The starting design is a 64-residue minibinder, built from one strand and three helices, that lies along an exposed strand and the C-terminal tail of a GDSL-like lipase/acylhydrolase from Bacillota.

Target sequence: MKEILCFGDSNTYGLIPGTTRRYDRETRWTGILAEKLYDKGYRIIEEGLCGRTSVFDDATRDGRNGAKVLPMLLETHAPLDQVVLMLGTNDCKTYNHASADRIGKGIEKLIQQIRKADPAIDILLVSPIELGEDVWKPGFDLEFNQHSVKVSKQLKQTYLKIAWKYGCDFLAASDVAKPSKADMEHMNEKGHKNLAKAIESFLVEKERNHSNNYVNVV

Starting design: MRRSMIVRIATREPLEERRANAGGDEDPDDVRRETLRLLEELVAGDPENLARVRAARDRMLPPE

Backbone model:
């Protein structure tokens, strides 16, 4: 049985856009993966939490600083074969004052934590979806501003460079999913389905040649 | 020592779903071009990987 840890935020947790409720297991992307991969010898471990960042503290809620909890989760769930890492949306919040490069350094820290726990763990780095253009406006999420939207659009390029630097595999969630117009921030059912499909195809694909610096585009 | 990298360039719809969603979504070919451009920049100094990225472009996009 191959063990896959999905470490992320509200879009991994499966928050229903514009509500406080969670998509059921048949609808959220981690649950879709678990259903599709069970008979292929994979087990999905869900570790999505609303508001989670790479390295930034949340003074109002426990467990949101990813770097403070990931070492414990890596130990608790050991042994792991893969980690699917998707964080960065909440790093864009105004009060973190983060550039895309600063968020990237937070992601590097998480990758380093995974490698320290077990260098054999394969890492799929997933850049998160972009924030909607209007997310910062009244009626949506005032924890973001216009800068947050700009930074969210830079994460794909930033994370691709990091994946290359650290030898992680890469997928951009923004290629397959958009924020729902209901809240400009979270994926709807279609986004979850599309993301699950993209990740599934990647996870069951046999590895090619690891004997050199090699880019495989699929 | 650096591992190999597999880059997934996924699109969210088959052709029929694209028609159903045409009113609000980026052209999948534009999404593919963006990622391929970023990869070409990233591996510009590495001829073998640059060739692999260009071959992927030819598979995934119509001729220019």
């Amino acid at each position: 049985m191959k063990e896959i840890l999905c470490f992320g935020d509200s879009n991994t947790y499966g928050l229903i856009p514009g509500t406080t409720r969670r998509y059921d297991r048949e609808t959220r992307w981690t649950g879709i993966l678990a259903e599709k991969l069970y008979d292929k010898g994979y087990r999905i471990i869900e570790e999505g939490l609303c508001g989670r960042t790479s390295v930034f503290d949340d003074a109002t809620r426990d467990g949101r600083n990813g770097a403070k909890v990931l070492p414990m989760l890596l130990e608790t769930h050991a042994p792991l074969d893969q980690v699917v890492l998707m964080l960065g949306t909440n790093d864009c919040k105004t009060y973190n004052h983060a550039s895309a490069d600063r968020i990237g350094k937070g992601i590097e820290k998480l990758i380093q934590q995974i490698r320290k726990a077990d260098p054999a763990i394969d890492i799929l780095l997933v850049s998160p979806i972009e924030l909607g253009e209007d997310v910062w406006k009244p009626g949506f999420d005032l924890e973001f501003n216009q800068h947050s939207v700009k930074v969210s659009k830079q994460l794909k390029q930033t994370y691709l460079k990091i994946a290359w630097k650290y030898g992680c595999d890469f997928l951009a969630a923004s290629d397959v999913a958009k924020p729902s117009k209901a809240d400009m921030e979270h994926m709807n059912e279609k986004g979850h389905k599309n993301l699950a499909k993209a990740i599934e195809s990647f996870l069951v694909e046999k590895e090619r040649n690891h004997s050199n610096n090699y880019v495989n585009v699929v | 020592m650096r591992r190999s990298m597999i880059v997934r360039i996924a699109t969210r719809e088959p052709l029929e779903e694209r028609r159903a969603n045409a009113g609000g979504d980026e052209d999948p070919d534009d999404v593919r071009r963006e990622t391929l451009r970023l990869l070409e920049e990233l591996v510009a100094g590495d001829p073998e990987n640059l060739a692999r990225v260009r071959a992927a472009r030819d598979r995934m996009l119509p001729p220019e």

All structures and binding effects here are inferred by computation, not observed. Residues numbered above 64 belong to the target, and the others named belong to the binder.

The binder's strand, M5 to R8, forms backbone hydrogen bonds with F170 on one side and the target's tail on the other. Its second helix sets L38, L39, L42 and V43 against the target helix that carries Q157, L160 and W164, and its third helix covers the tail. Each candidate is compared with the parent sequence, the best design so far.

## Candidate 1

Per the model, binding after R2P, R8M and A10Y moves neither up nor down appreciably. In the strand, M8 keeps the backbone pairing with F170 and reaches S201 and F202, while the loop residue Y10 settles on D175 and V176. P2, however, gives up W164, so gains and losses may cancel. The parent sequence stands.

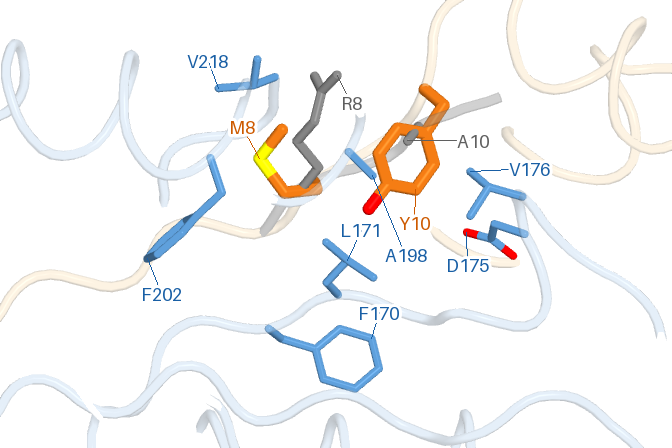
R8M and A10Y near target F170, D175, V176 and F202, with old side chains gray, new ones orange and target residues blue. Here and below, any dashes link polar atoms that lie close in one sampled model; the text follows the consensus of the predictions, so the two can differ.

## Candidate 2

With R3K, M5I and I6R, predicted binding stays put. K3, in the opening loop, exchanges a like-charged neighbour, R115, for a salt bridge with D122, and R6 forms another with D169. I5 keeps W164 but leaves L160 and A163, which may offset the better charge pairing. None is carried forward.

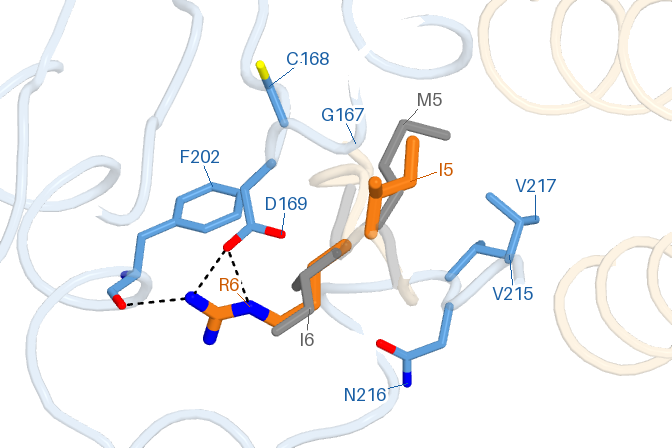
I6R and M5I beside target C168, D169, F202 and V217.

## Candidate 3

Under R12E and R52A, modelled binding is essentially unaffected. The first helix loses the contact between R12 and V176, and the third loses that between R52 and Y214. Both arginines appear dispensable in this pose, though the parent sequence is retained.

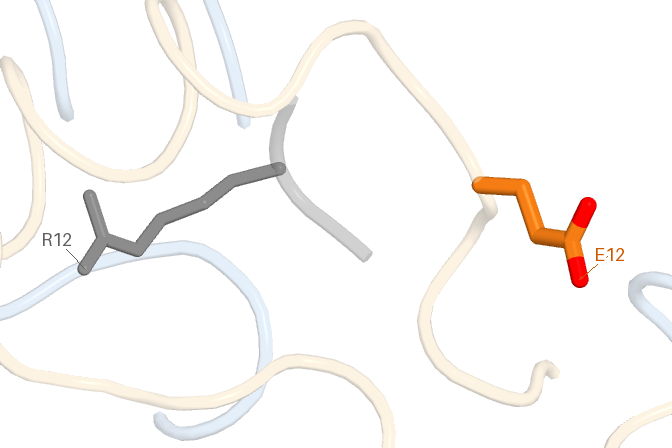
R12E, with the old binder superposed on the new pose and no target residue near enough to draw.

## Candidate 4

After L38K and N49K, computed binding moves sharply downward, and the pair is dropped. L38 rested on Q157, while N49, in the third helix, hydrogen-bonded to the backbone of N213 and V215. Long, charged lysines may suit neither role, but the candidate cannot be placed reliably, so its contacts are unknown.

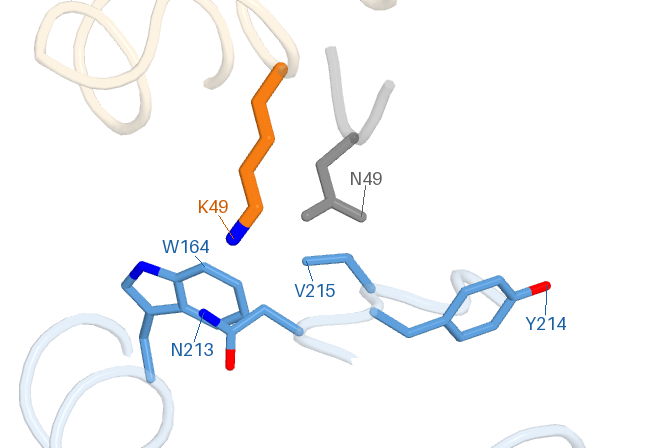
N49K superposed on the parent pose, near target W164, N213, Y214 and V215.

## Candidate 5

With R8Q, L39I and L42A, predicted binding goes far down. R8 lay against L171 and V218, L39 against L160, and L42 against K161 and W164. Alanine would remove much of the nonpolar cover on that last pair, although without a dependable pose this is conjecture. The parent sequence stays.

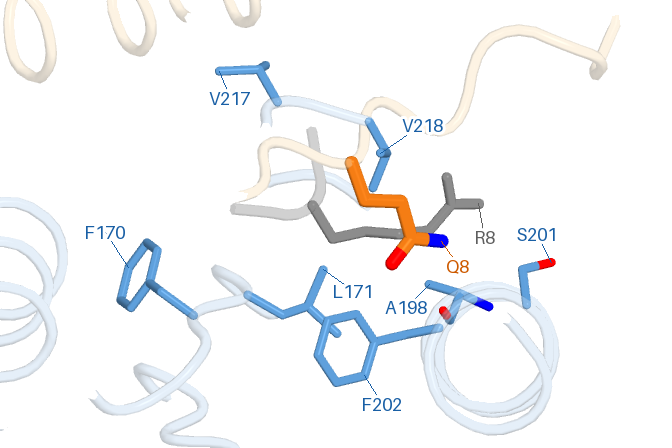
R8Q superposed on the parent pose, near target F170, L171, F202 and V218.

## Candidate 6

Under R12F and L42D, binding is expected to be much worse, and neither is kept. The model finds no clear placement. Since position 12 tolerated glutamate and the loss of its V176 contact, suspicion falls on a carboxylate replacing leucine beside W164, though the bulky F12 may also contribute.

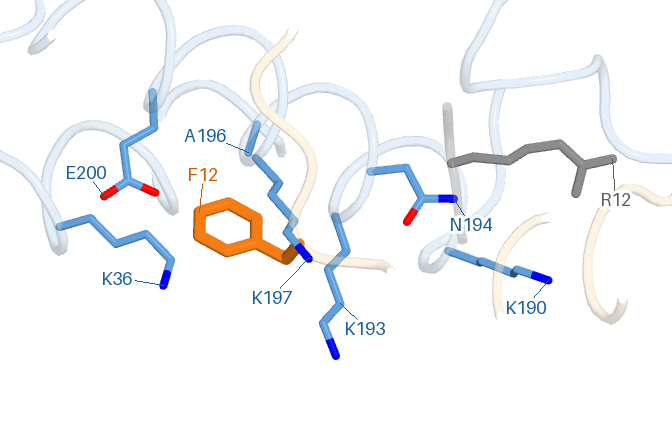
R12F superposed on the parent pose, near target K190, N194 and K197.

## Candidate 7

Per the model, binding after R8L, P14L and L38M moves steeply downward. P14, in the first helix, had no lasting target contact, whereas R8 met L171 and V218, and L38 met Q157. The new pose is too uncertain to explain the loss, and the candidate is set aside.

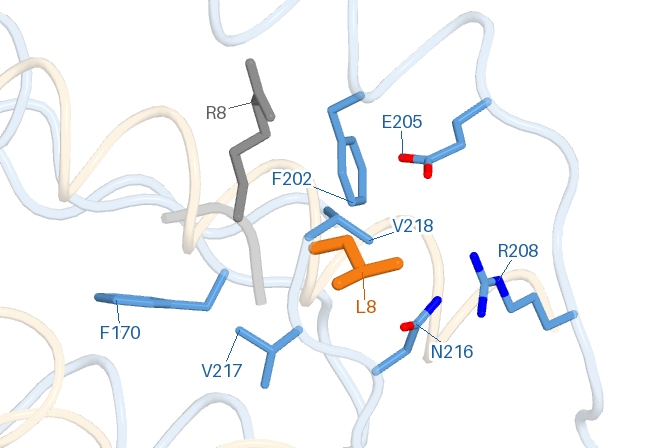
R8L superposed on the parent pose, near target F170, F202 and V218.

## Candidate 8

With R8Y, A10P and P14E, predicted binding goes up by a large margin, and this becomes the parent sequence. Y8 preserves the F170 pairing and fits among L171, A198, F202, N213 and Y214, a largely nonpolar site that plausibly suits an aromatic ring. P10 rests on D175 and may stiffen its loop, while E14 only grazes K197.

Elsewhere in the first helix, E17 gains a salt bridge with K197, and R18 a hydrogen bond to the S174 backbone. The target's tail also shifts register, so that V7 pairs with V215. No one substitution can be given the credit.

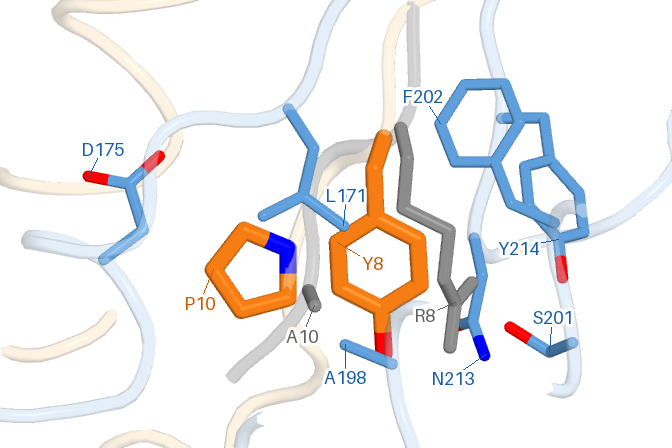
R8Y and A10P among target L171, D175, A198, F202 and Y214.

## Candidate 9

Under T11E, T35I and R59I, modelled binding is worse, and all are discarded. E11 gains contact with N213, but I35, in the second helix, trades a hydrogen bond with K156 for packing on F170. In the third helix, I59 cannot reproduce arginine's bonds to the backbone of S211 and Y214. The polar links of E17 and R18 also vanish, and the added contacts apparently fail to compensate.

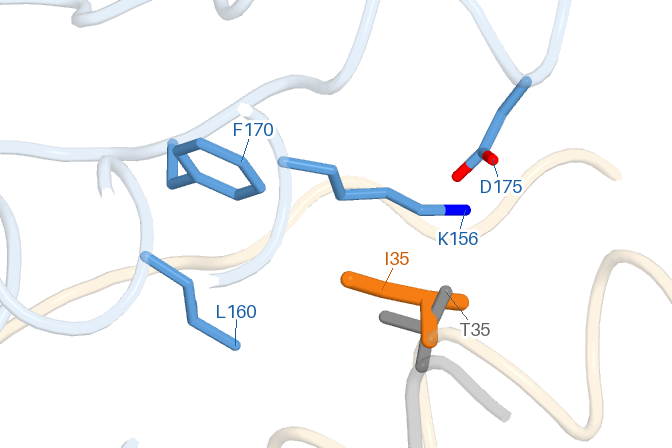
T35I among target K156, L160, F170 and D175.

## Candidate 10

After V7K, R18V and R52Y, computed binding moves far downward. K7 forms a salt bridge with D175 but brings charge against F170, which may carry a desolvation cost. V18 retains V176 and K178 while losing S174, D175 and A177, and Y52 shifts from V218 to V215 and N216. The parent sequence is unchanged.

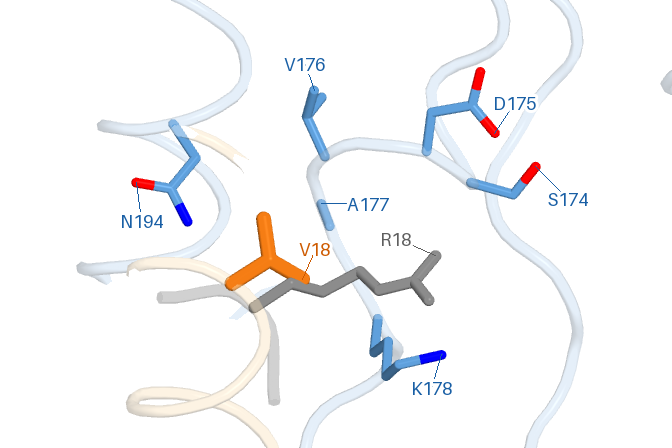
R18V beside the target stretch from S174 to K178.

## Candidate 11

With I6W and M60F, predicted binding holds about level, so neither is adopted. W6 keeps the backbone bonds to D169 and F170 and touches R208 in place of K206. F60, in the third helix, stays on N212 and N213 but leaves Y214. Both sites seem to accept a ring without rewarding it.

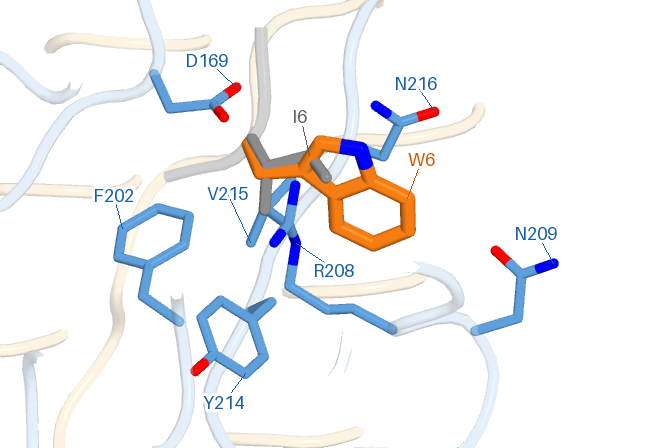
I6W near target D169, F202, R208 and Y214.

## Candidate 12

Under Y8F and E17V, binding is computed to be largely unaffected. F8 occupies nearly the same site on L171, A198, F202 and Y214, suggesting that the ring matters more than the hydroxyl. V17 forfeits the K197 salt bridge at no evident net cost. The parent sequence remains.

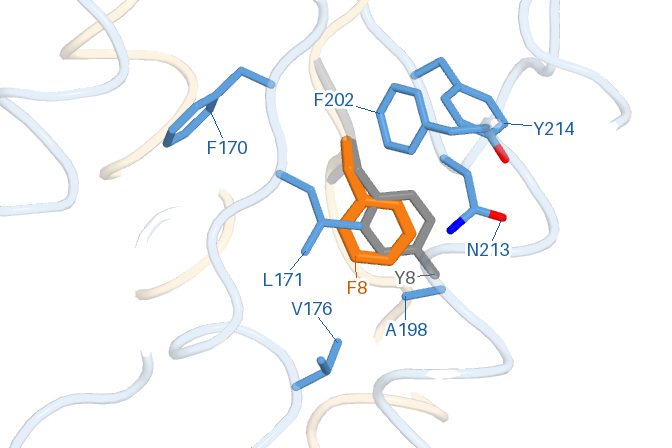
Y8F among target L171, V176, A198, F202 and Y214.

## Candidate 13

Per the model, binding after L15A and A22G moves upward, and both enter the parent sequence. These first-helix substitutions reduce direct contact: A15 no longer brushes D175, and G22 only skims K178. The gains appear in the second helix, where V31 meets D175, E34 forms a salt bridge with K156, and T35 hydrogen-bonds to D175. Smaller residues may let the helices settle more favorably.

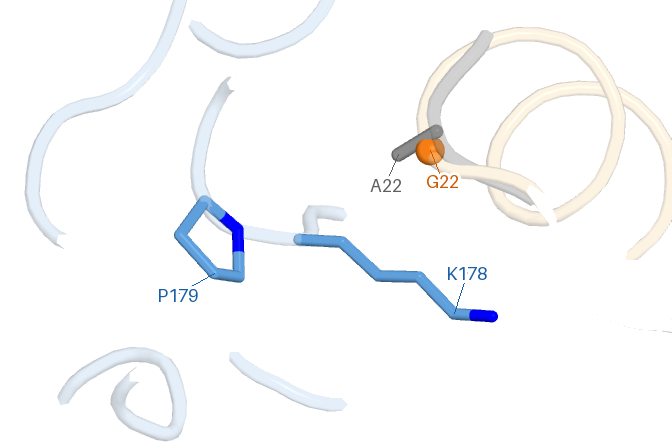
A22G beside target K178 and P179.

## Candidate 14

With Y8F, T35W and R52W, predicted binding goes down sharply, and none is retained. F8 was tolerated earlier, and position 52 has only glancing contact with the tail before and after, which points toward W35. It reaches L160 and F170 and still bonds to D175, but it loses the K156 hydrogen bond and may crowd the interface.

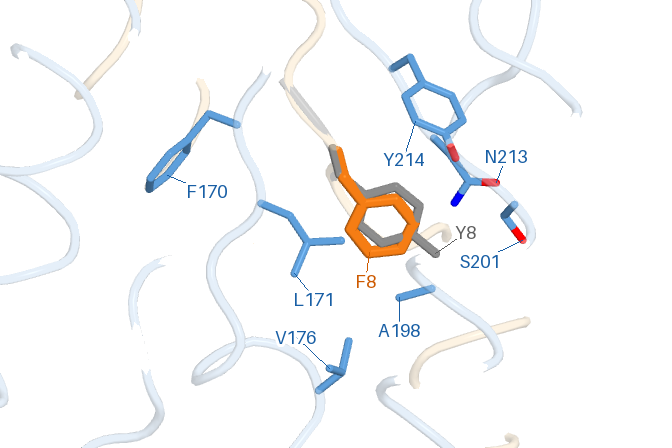
Y8F near target L171, V176, A198 and N213.

## Candidate 15

Under S4R and I6R, modelled binding is about the same. R4, in the opening loop, loosens the contact with V218. R6 again forms a salt bridge with D169 and bonds to the F202 backbone, but surrenders K206 and N216. The exchange appears even, and the parent sequence stands.

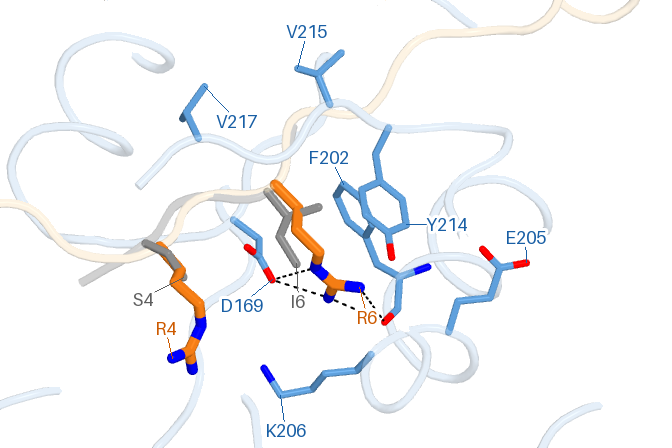
I6R and S4R near target D169, F202, K206 and Y214.

## Candidate 16

After E17G, L38H and E41R, expected binding moves downward, and the candidate is dropped. H38 keeps Q157 but loses K156, against which T35 also ceases to pack. E17 and E41 had only marginal contacts, so thinner packing around K156 is a plausible cause, although glycine could also destabilize the first helix.

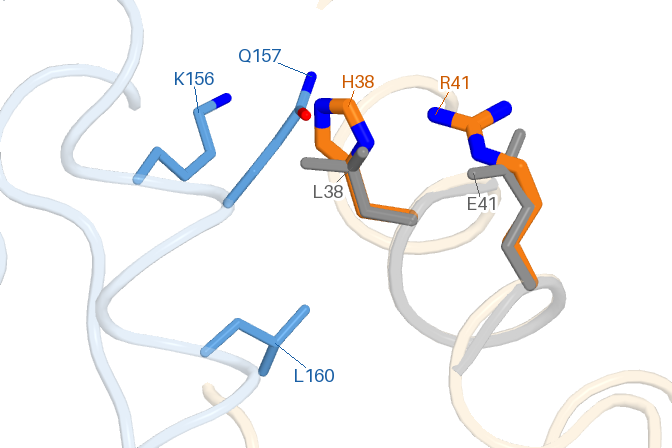
L38H and E41R opposite target K156, Q157 and L160.

## Candidate 17

With S4R, I6R and L42V, predicted binding stays put, as does the parent sequence. The arginines behave much as in candidate 15, with R6 paired to D169. V42 preserves leucine's contacts with L160, K161 and W164, so a smaller branched hydrophobe seems sufficient.

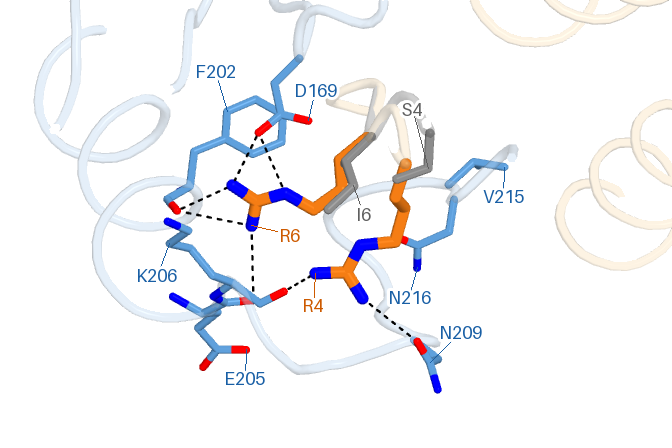
I6R and S4R near target D169, F202, E205 and N216.

## Candidate 18

Under R3S and L42V, computed binding is little changed, and neither is carried forward. S3 removes the positive charge near R115, but also the packing against it and most contact with G167. V42 again covers L160, K161 and W164. Relieving the repulsion brings no apparent net benefit.

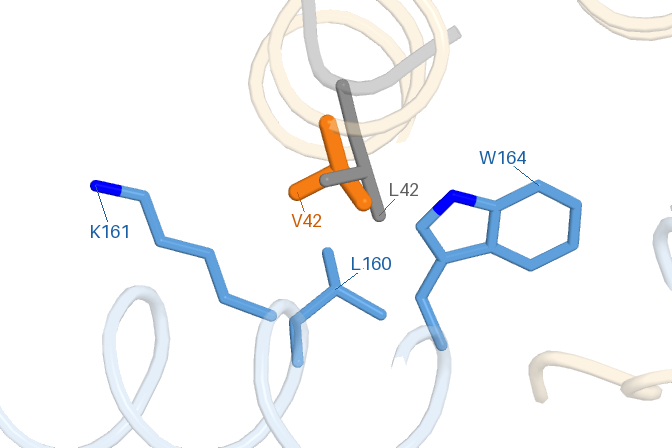
L42V against target L160, K161 and W164.

## The resulting design

Candidate 13 is the best overall, carrying R8Y, A10P, P14E, L15A and A22G, and is predicted to bind far better than the starting design.

Final sequence: MRRSMIVYIPTREEAEERRANGGGDEDPDDVRRETLRLLEELVAGDPENLARVRAARDRMLPPE

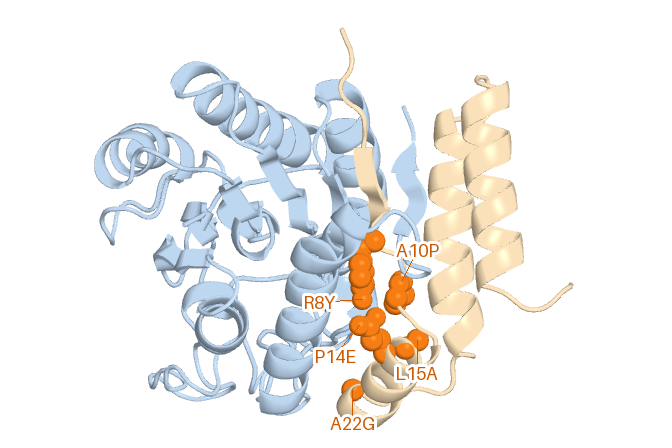
The final complex, with the target pale blue, the binder pale orange and side chains that differ from the start as orange spheres.

The predictions favor a binder whose residues 5 to 9 pair through their backbone with F170 and the target's tail. An aromatic ring at position 8 suits the site formed by L171, A198 and F202, though its gain came together with P10 and E14. Position 6 is permissive, accepting isoleucine, tryptophan or arginine.

In the helices, they favor small residues at 15 and 22, a long R18 reaching S174, a compact hydrogen-bonding T35 between K156 and D175, leucine at 38, and leucine or valine at 42 against W164. Changes to avoid, each seen only alongside others, include lysine at 7 or 49, valine at 18, isoleucine or tryptophan at 35, replacement of L38, and alanine or aspartate at 42. Extra salt bridges from the opening loop and strand bring no predicted advantage in the combinations tried.